The target is a DUF7661 domain-containing protein from Gammaproteobacteria. The site of interest combines a helical face with a neighboring loop, and it presents a mix of aromatic, aliphatic and charged side chains, many of them acidic.

Target sequence: MRLFFNVFGNKMSVERKGEEWLLYQESDTSIRRRVYDIYIPSDIDCDQLAQYLADMYHENATERFSSVEKIKP

The starting design is a helical minibinder of 84 residues: SNLLEHTAEEMMRILRKNGLENGARDVEEAKEELKRARASGDPERIEIARRRLRRAYKKYGVIVNLIKEGKPEAVAEALRALNQ

Backbone model:
Amino acid sequence: MRLFFNVFGNKMSVERKGEEWLLYQESDTSIRRRVYDIYIPSDIDCDQLAQYLADMYHENATERFSSVEKIKP
Amino acid sequence: SNLLEHTAEEMMRILRKNGLENGARDVEEAKEELKRARASGDPERIEIARRRLRRAYKKYGVIVNLIKEGKPEAVAEALRALNQ
């Protein structure tokens, strides 16, 4: 299962693999890249992921992009 | 209920389980400062403490992810980069 997010203007995805959440940097033109410097605890629910990413990337917020939104693939 | 503090507790547990006591202590200290800052009610102190905690997460996040994914060679390299 993969969920997609607009993280302050940056498209990312979170994939459930086994009991772990894997975070990726998405690209429209190339292969997605694993993001390793953000750990997502395994017990975070799907409904909490947008808020979690907002907390972890808070410094990236801008006037144009002030929140993290779940988006279509 | 607080995703930042919950994450700190999970990272401390993983780091300690894997013998990384200095890393676990760094995360713990940042978490404890956030608790103190919240108790003070000072919005600036709270934001500084949140930023400190996020920095600790990024410092140890690579190592924690590599441990959870069972990549021991990459963990050793990441530890050398952190000078631990």

Every structure and outcome here reflects a computed view of the interface, and none is a laboratory measurement. Each round modifies the parent sequence, meaning the best design so far, and residues belong to the binder unless marked as the target's.

## Round 1: Val62 and Asn65

Helix 3 gets serine in place of Val62 and tyrosine in place of Asn65. Val62 rests against target Tyr36 and Asp37, while Asn65 hydrogen bonds to the backbone of target Tyr36 and Ile38. If this pair is tested, it is predicted to come out behind the parent sequence.

Ser62 keeps a backbone hydrogen bond with target Tyr36 but loses target Asp37. Tyr65 bonds to the backbone of target Trp21 and Ile40 instead, and Leu66 and Lys71 lose target Tyr36. The long ring probably cannot reproduce asparagine's close fit to the loop, though serine may share the blame.

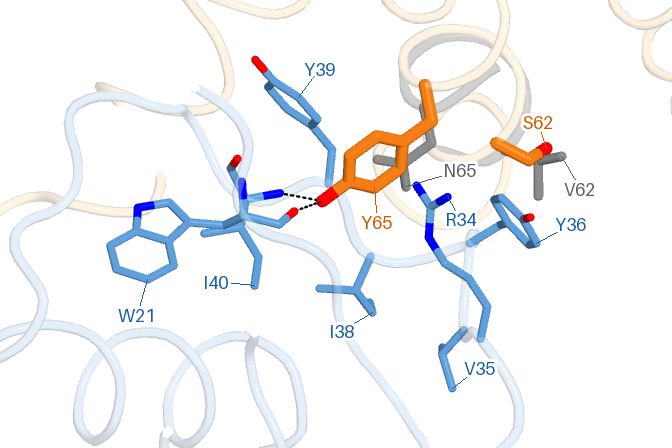
Tyrosine in place of Asn65 and serine in place of Val62, with old side chains gray, new ones orange, and target residues including Trp21, Tyr36, Ile38 and Ile40 blue. Only one of the repeated predictions is pictured each time, with dashes for its possible hydrogen bonds; the discussion ignores those that don't recur across predictions.

## Round 2: Asn65 and Lys68

This round puts aspartate in place of the loop-binding Asn65 and glutamate in place of Lys68, which forms a salt bridge with target Glu20. In the model, the pair seems strongly unfavorable to binding.

Asp65 pairs with target Arg34 but gives up the backbone hydrogen bonds, as does Val62. Glu68 lies against target Tyr39 with no salt bridge. Aspartate lacks asparagine's hydrogen bond donor, and glutamate should repel target Glu20, so both plausibly contribute.

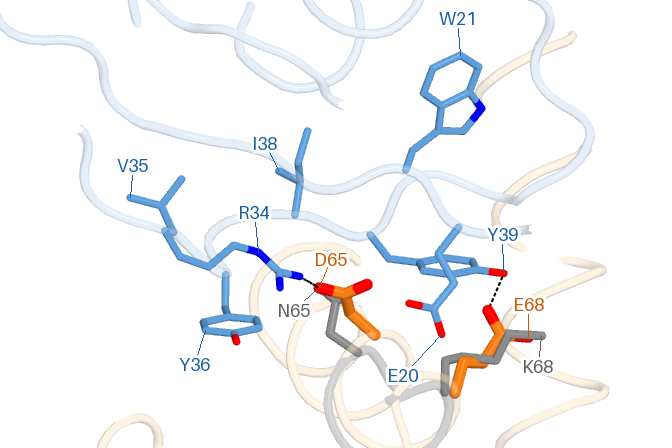
Aspartate in place of Asn65 and glutamate in place of Lys68, with target Glu20, Arg34, Tyr36 and Tyr39.

## Round 3: Glu5, Val27 and Glu69

The substitutions are leucine in place of Glu5, isoleucine in place of Val27 and aspartate in place of Glu69, in helices 1, 2 and 3 respectively. Only Glu69 has a steady partner, target Arg34. Given these changes, the variant is expected to surpass the parent sequence in binding, and all three carry forward.

Asp69 keeps the salt bridge, and the other two still make no lasting contact. Leu4 gains target Met56, Glu10 gains target Pro41, and Asn65 settles against target Tyr36, which Lys71 releases. The shorter acid may draw the loop closer, but effects on the binder's own fold could also matter.

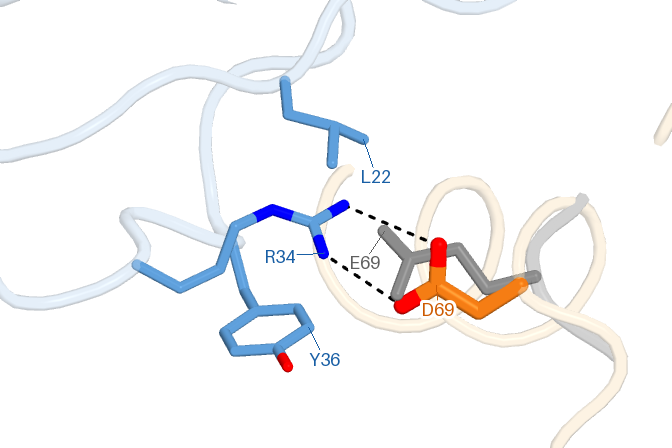
Aspartate in place of Glu69, with target Leu22, Arg34 and Tyr36.

## Round 4: Leu4 and Arg51

Next come valine in place of Leu4, which touches target Asp55 and Met56 from helix 1, and histidine in place of Arg51, which touches target Glu59 from helix 3. The predicted effect on binding is negative.

Val4 retains only target Asp55, and His51 has no steady partner. Both side chains are shorter, so lost reach toward the target helix is a likely cause.

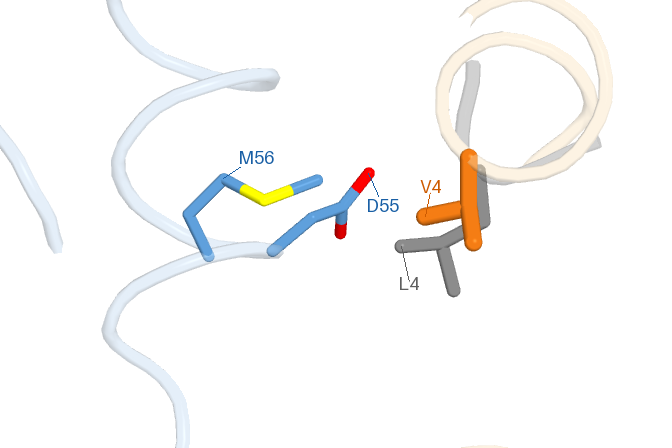
Valine in place of Leu4, with target Asp55 and Met56.

## Round 5: Asn22, Lys31 and Glu47

Helix 2 takes aspartate in place of Asn22 and tyrosine in place of Lys31, and helix 3 takes alanine in place of Glu47. Glu47 grazes target His58, while the others lack steady contacts. If tested, the variant should come out about level with the parent sequence, which is retained.

None of the new residues engages the target, consistent with positions outside the working interface.

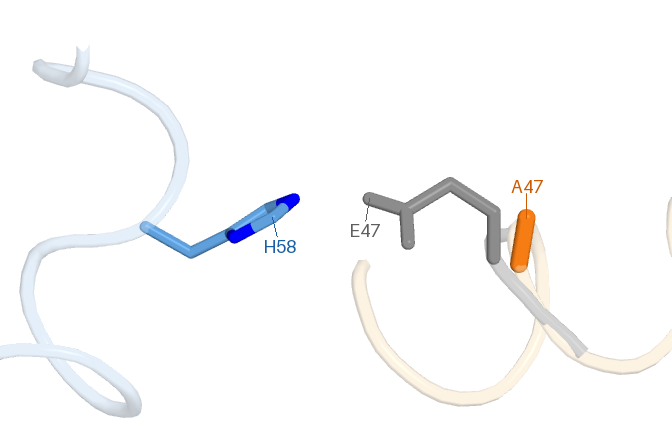
Alanine in place of Glu47, with target His58.

## Round 6: Gly61 and Asn65

Here helix 3 has valine in place of Gly61 and lysine in place of Asn65. Gly61 lightly brushes target Tyr36 and Asp37, beside the backbone that Asn65 holds. The combination seems highly unfavorable to predicted binding.

The model finds no reliable placement for the binder, so there are no new contacts to read. Valine may crowd the loop, and lysine is a poor stand-in for a compact amide that both donates and accepts hydrogen bonds.

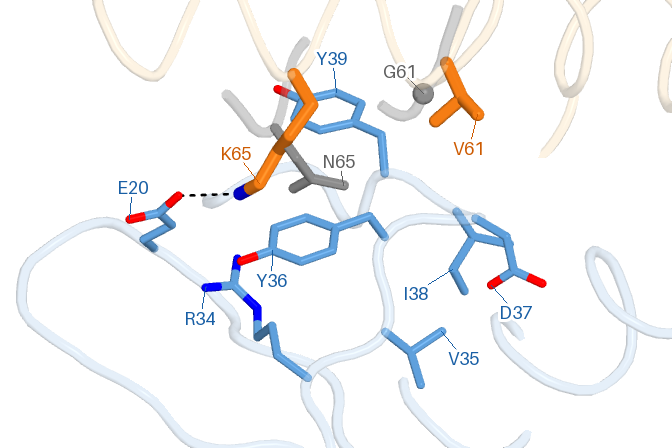
Lysine in place of Asn65 and valine in place of Gly61, with target Tyr36, Asp37, Ile38 and Tyr39.

## Round 7: Thr7, Met11 and Lys58

This variant has asparagine in place of Thr7, alanine in place of Met11 and glutamate in place of Lys58. In helix 1, Thr7 nestles against target Pro41 and Tyr52, hydrogen bonding to the latter, and Met11 skims target Tyr39. Lys58, in helix 3, pairs with target Asp37. Given these substitutions, binding is expected to fall far short of the parent sequence.

No trustworthy complex emerges. Charge reversal beside target Asp37 and disturbed helix 1 packing are both reasonable suspects.

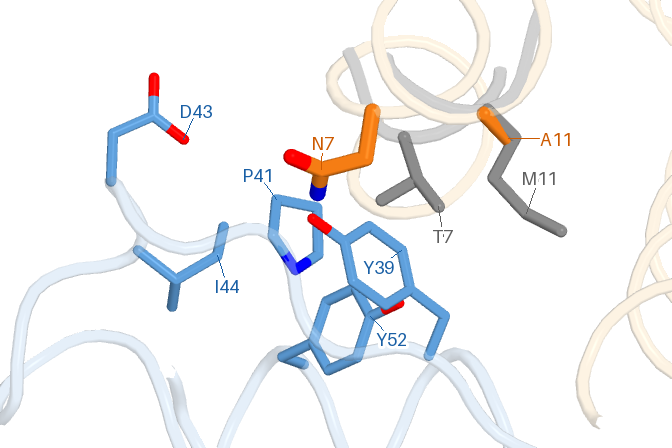
Asparagine in place of Thr7 and alanine in place of Met11, overlaid on the parent's pose with target Tyr39, Pro41 and Tyr52.

## Round 8: Glu47, Arg54 and Lys58

Helix 3 receives leucine in place of Glu47, aspartate in place of Arg54 and asparagine in place of Lys58. Arg54 lies along target Met56 and His58 and pairs with target Glu59. Lys58 pairs with target Asp37, and Glu47 is peripheral. The computed effect on binding is strongly negative.

The binder's position is again uncertain. Removing two positive charges and facing an acidic surface with aspartate is probably costly, although no substitution is isolated.

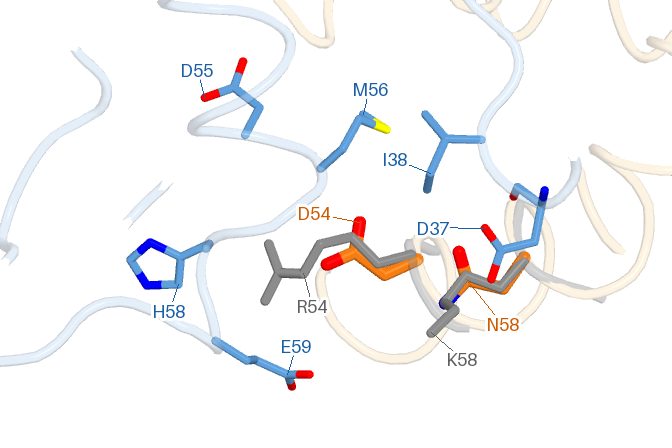
Aspartate in place of Arg54 and asparagine in place of Lys58, overlaid on the parent's pose with target Asp37, Met56, His58 and Glu59.

## Round 9: Glu10 and Tyr57

The changes are valine in place of Glu10 in helix 1 and leucine in place of Tyr57 in helix 3. Glu10 touches target Pro41 and sits near the like charge of target Asp43, while Tyr57 leans on target Met56. If tested, this variant is predicted to come out ahead, and it becomes the parent sequence.

Val10 and Leu57 keep those packing partners. Arg50 now pairs with target Asp55, and Lys58 contacts target Met56 and bonds to its backbone, although Leu4 and Asn65 lose some packing. Valine likely relieves repulsion, and the smaller leucine may let helix 3 sit closer.

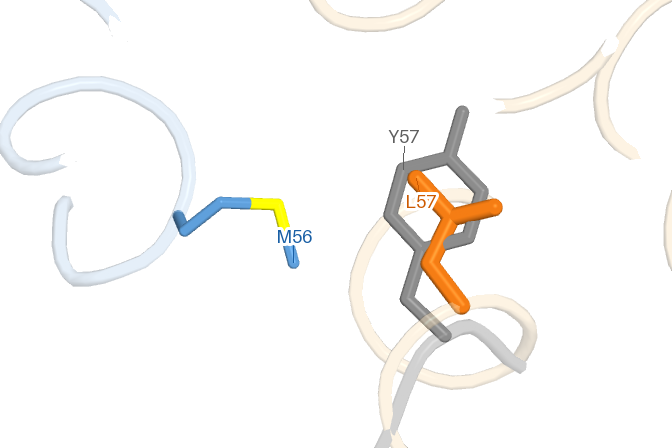
Leucine in place of Tyr57, with target Met56.

## Round 10: Ser1, Thr7 and Glu47

This round tries lysine in place of Ser1, tyrosine in place of Thr7 and threonine in place of Glu47. The terminal Ser1 hydrogen bonds to target Asp55, Thr7 meets target Pro41 and Tyr52, and Glu47 lies near target Glu59. Together the substitutions seem very unfavorable to modelled binding.

Lys1 and Thr47 have no steady partners. Tyr7 reaches target Ile44 and Tyr52, but both it and His6 lose target Pro41, and Leu3 loses target Gln48 and Tyr52. The bulky ring may wedge helix 1 away from the surface.

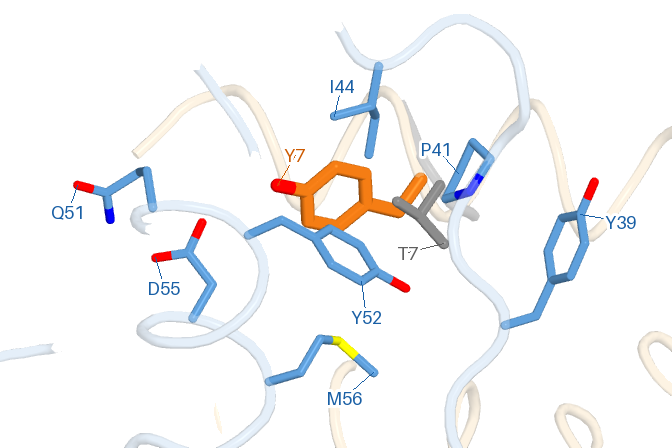
Tyrosine in place of Thr7, with target Pro41, Ile44 and Tyr52.

## Round 11: Glu47 and Val75

Alanine goes in place of both Glu47, near target Glu59, and Val75, a helix 4 residue without steady target contact. Given this pair, the variant is expected to roughly equal the parent sequence in binding, and it is not kept.

Neither alanine engages the target. Any repulsion from Glu47 appears to cost little, perhaps because water screens it at the rim.

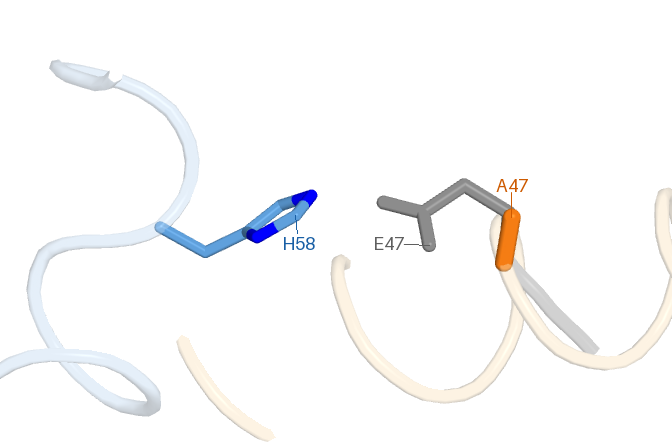
Alanine in place of Glu47, shown with target His58.

## Round 12: Asn22 and Leu66

Aspartate in place of the noncontacting Asn22 returns, now with glycine in place of Leu66, which touches target Tyr36 from helix 3. The predicted effect on binding is essentially neutral, and the parent sequence stays.

Gly66 loses that contact, and Asp22 adds none. Leucine's contact therefore looks dispensable, possibly because Val62 and Asn65 already hold the same target residue.

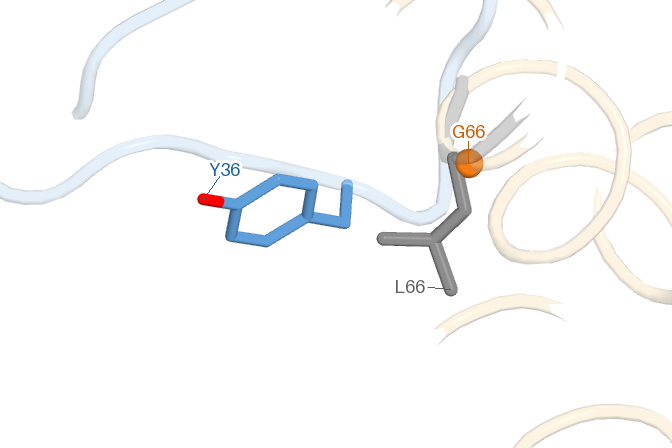
Glycine in place of Leu66, with target Tyr36.

## Round 13: Met11 and Asp69

The variant carries tryptophan in place of Met11, which rests on target Tyr39, and glutamine in place of Asp69, the partner of target Arg34. If tested, it is expected to come out far behind the parent sequence.

Trp11 contacts target Tyr39 and Pro41, while His6 and Thr7 lose that proline. Gln69 only grazes target Leu22 and Arg34. The indole may displace its neighbors, and the missing salt bridge may loosen the other end of the interface.

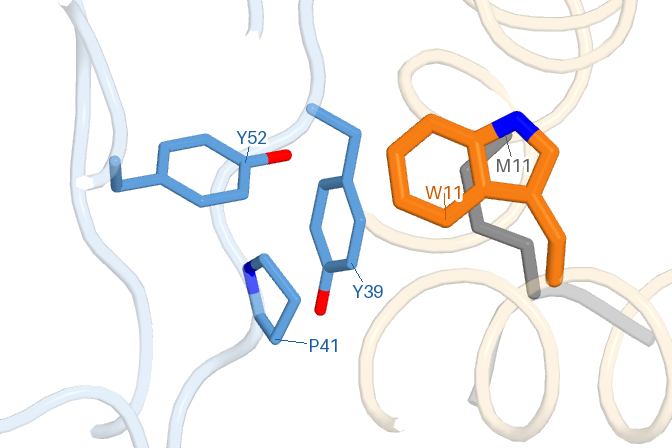
Tryptophan in place of Met11, with target Tyr39, Pro41 and Tyr52.

## Round 14: Glu47 and Leu57

Now there is lysine in place of Glu47, near target Glu59, and isoleucine in place of Leu57, against target Met56. These seem inconsequential for predicted binding, and neither carries forward.

Lys47 finds no lasting partner, and Ile57 keeps target Met56. A similarly sized hydrophobic side chain apparently does the same job.

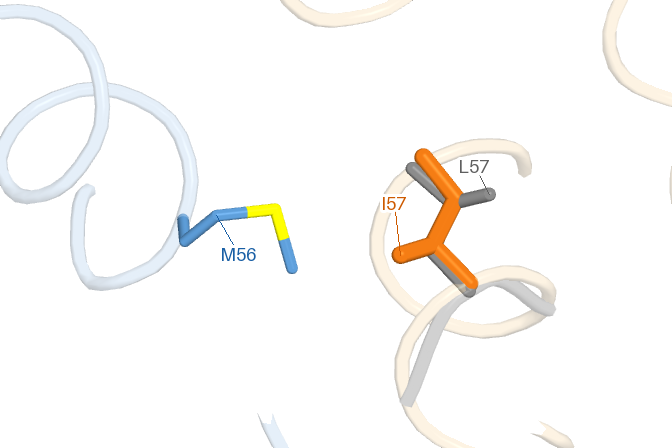
Isoleucine in place of Leu57, with target Met56.

## Round 15: Lys58 and Leu66

This round uses leucine in place of Lys58 and arginine in place of Leu66. Lys58 touches target Ile38 and Met56 and bonds to the latter's backbone, while Leu66 touches target Tyr36. Given both changes, binding is expected to about match the parent sequence, which is retained.

Leu58 loses the hydrogen bond but lies against target Asp37, Ile38 and Met56. Arg66 adds a hydrogen bond to target Tyr36, and Arg55 pairs with target Glu59. Lysine's hydrocarbon stem may matter more here than its charge, or the gains may offset a loss.

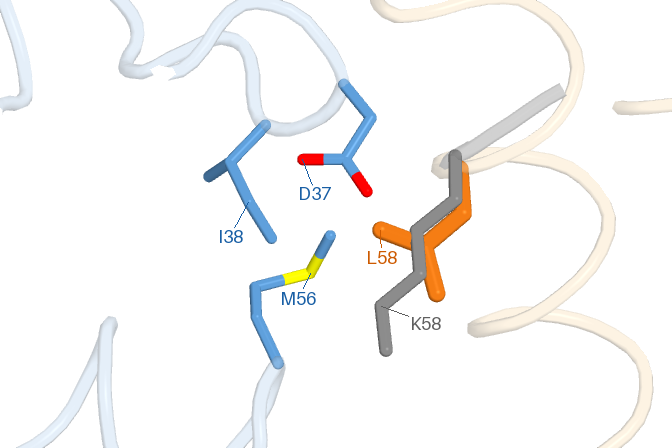
Leucine in place of Lys58, with target Asp37, Ile38 and Met56.

## Round 16: Glu47, Leu57 and Asp69

The substitutions are isoleucine in place of Glu47, arginine in place of Leu57 and asparagine in place of Asp69. The old residues respectively sit near target Glu59, cover target Met56 and pair with target Arg34. The modelled effect on binding is sharply negative.

No dependable binding arrangement is found. Likely causes are a long, charged side chain against the methionine and the loss of the acid facing target Arg34.

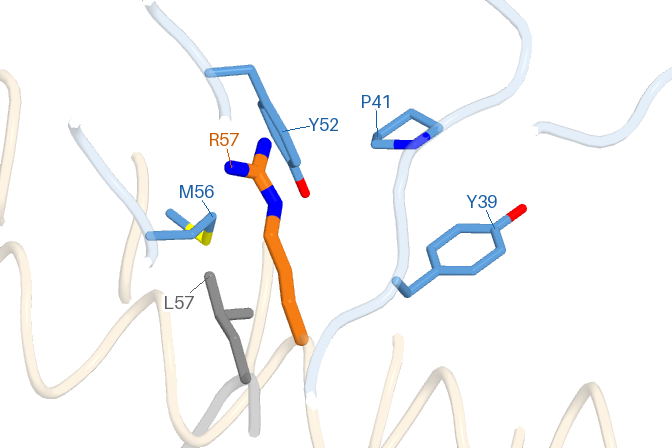
Arginine in place of Leu57, with target Tyr39, Pro41, Tyr52 and Met56.

## The resulting design

The best design is the one from round 9, predicted to bind far better than the start. It carries Leu5, Ile27 and Asp69 from round 3, together with Val10 and Leu57.

Final sequence: SNLLLHTAEVMMRILRKNGLENGARDIEEAKEELKRARASGDPERIEIARRRLRRALKKYGVIVNLIKDGKPEAVAEALRALNQ

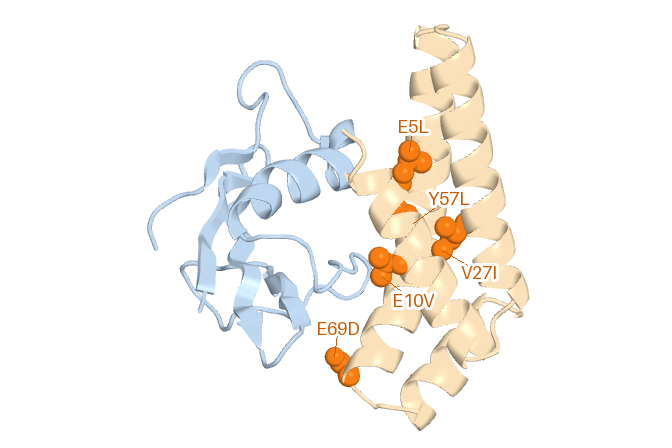
The whole final complex, with the target pale blue, the binder pale orange, and side chains that differ from the start as orange spheres.

The modelled interface rests on helices 1 and 3, although grouped substitutions make each position's preference an inference. On helix 1, the predictions favor a compact Thr7 against target Pro41 and Tyr52, a small nonpolar Val10 near target Asp43, and Leu4 and Met11 alongside. On helix 3, they favor leucine or isoleucine at 57 against target Met56, with Arg51 and Arg54 toward the acidic target helix. Around the target loop, they favor Gly61, Val62 and the backbone-binding amide of Asn65, followed by Lys68 for target Glu20 and an acid at 69 for target Arg34.

Binder positions 22, 47 and 66 look tolerant, and 58 accepts leucine, at least alongside Arg66. The predictions disfavor variants with large aromatics at 7 or 11, acids at 54, 58 or 68, arginine at 57, neutral amides at 69, or any of the replacements tried for Asn65.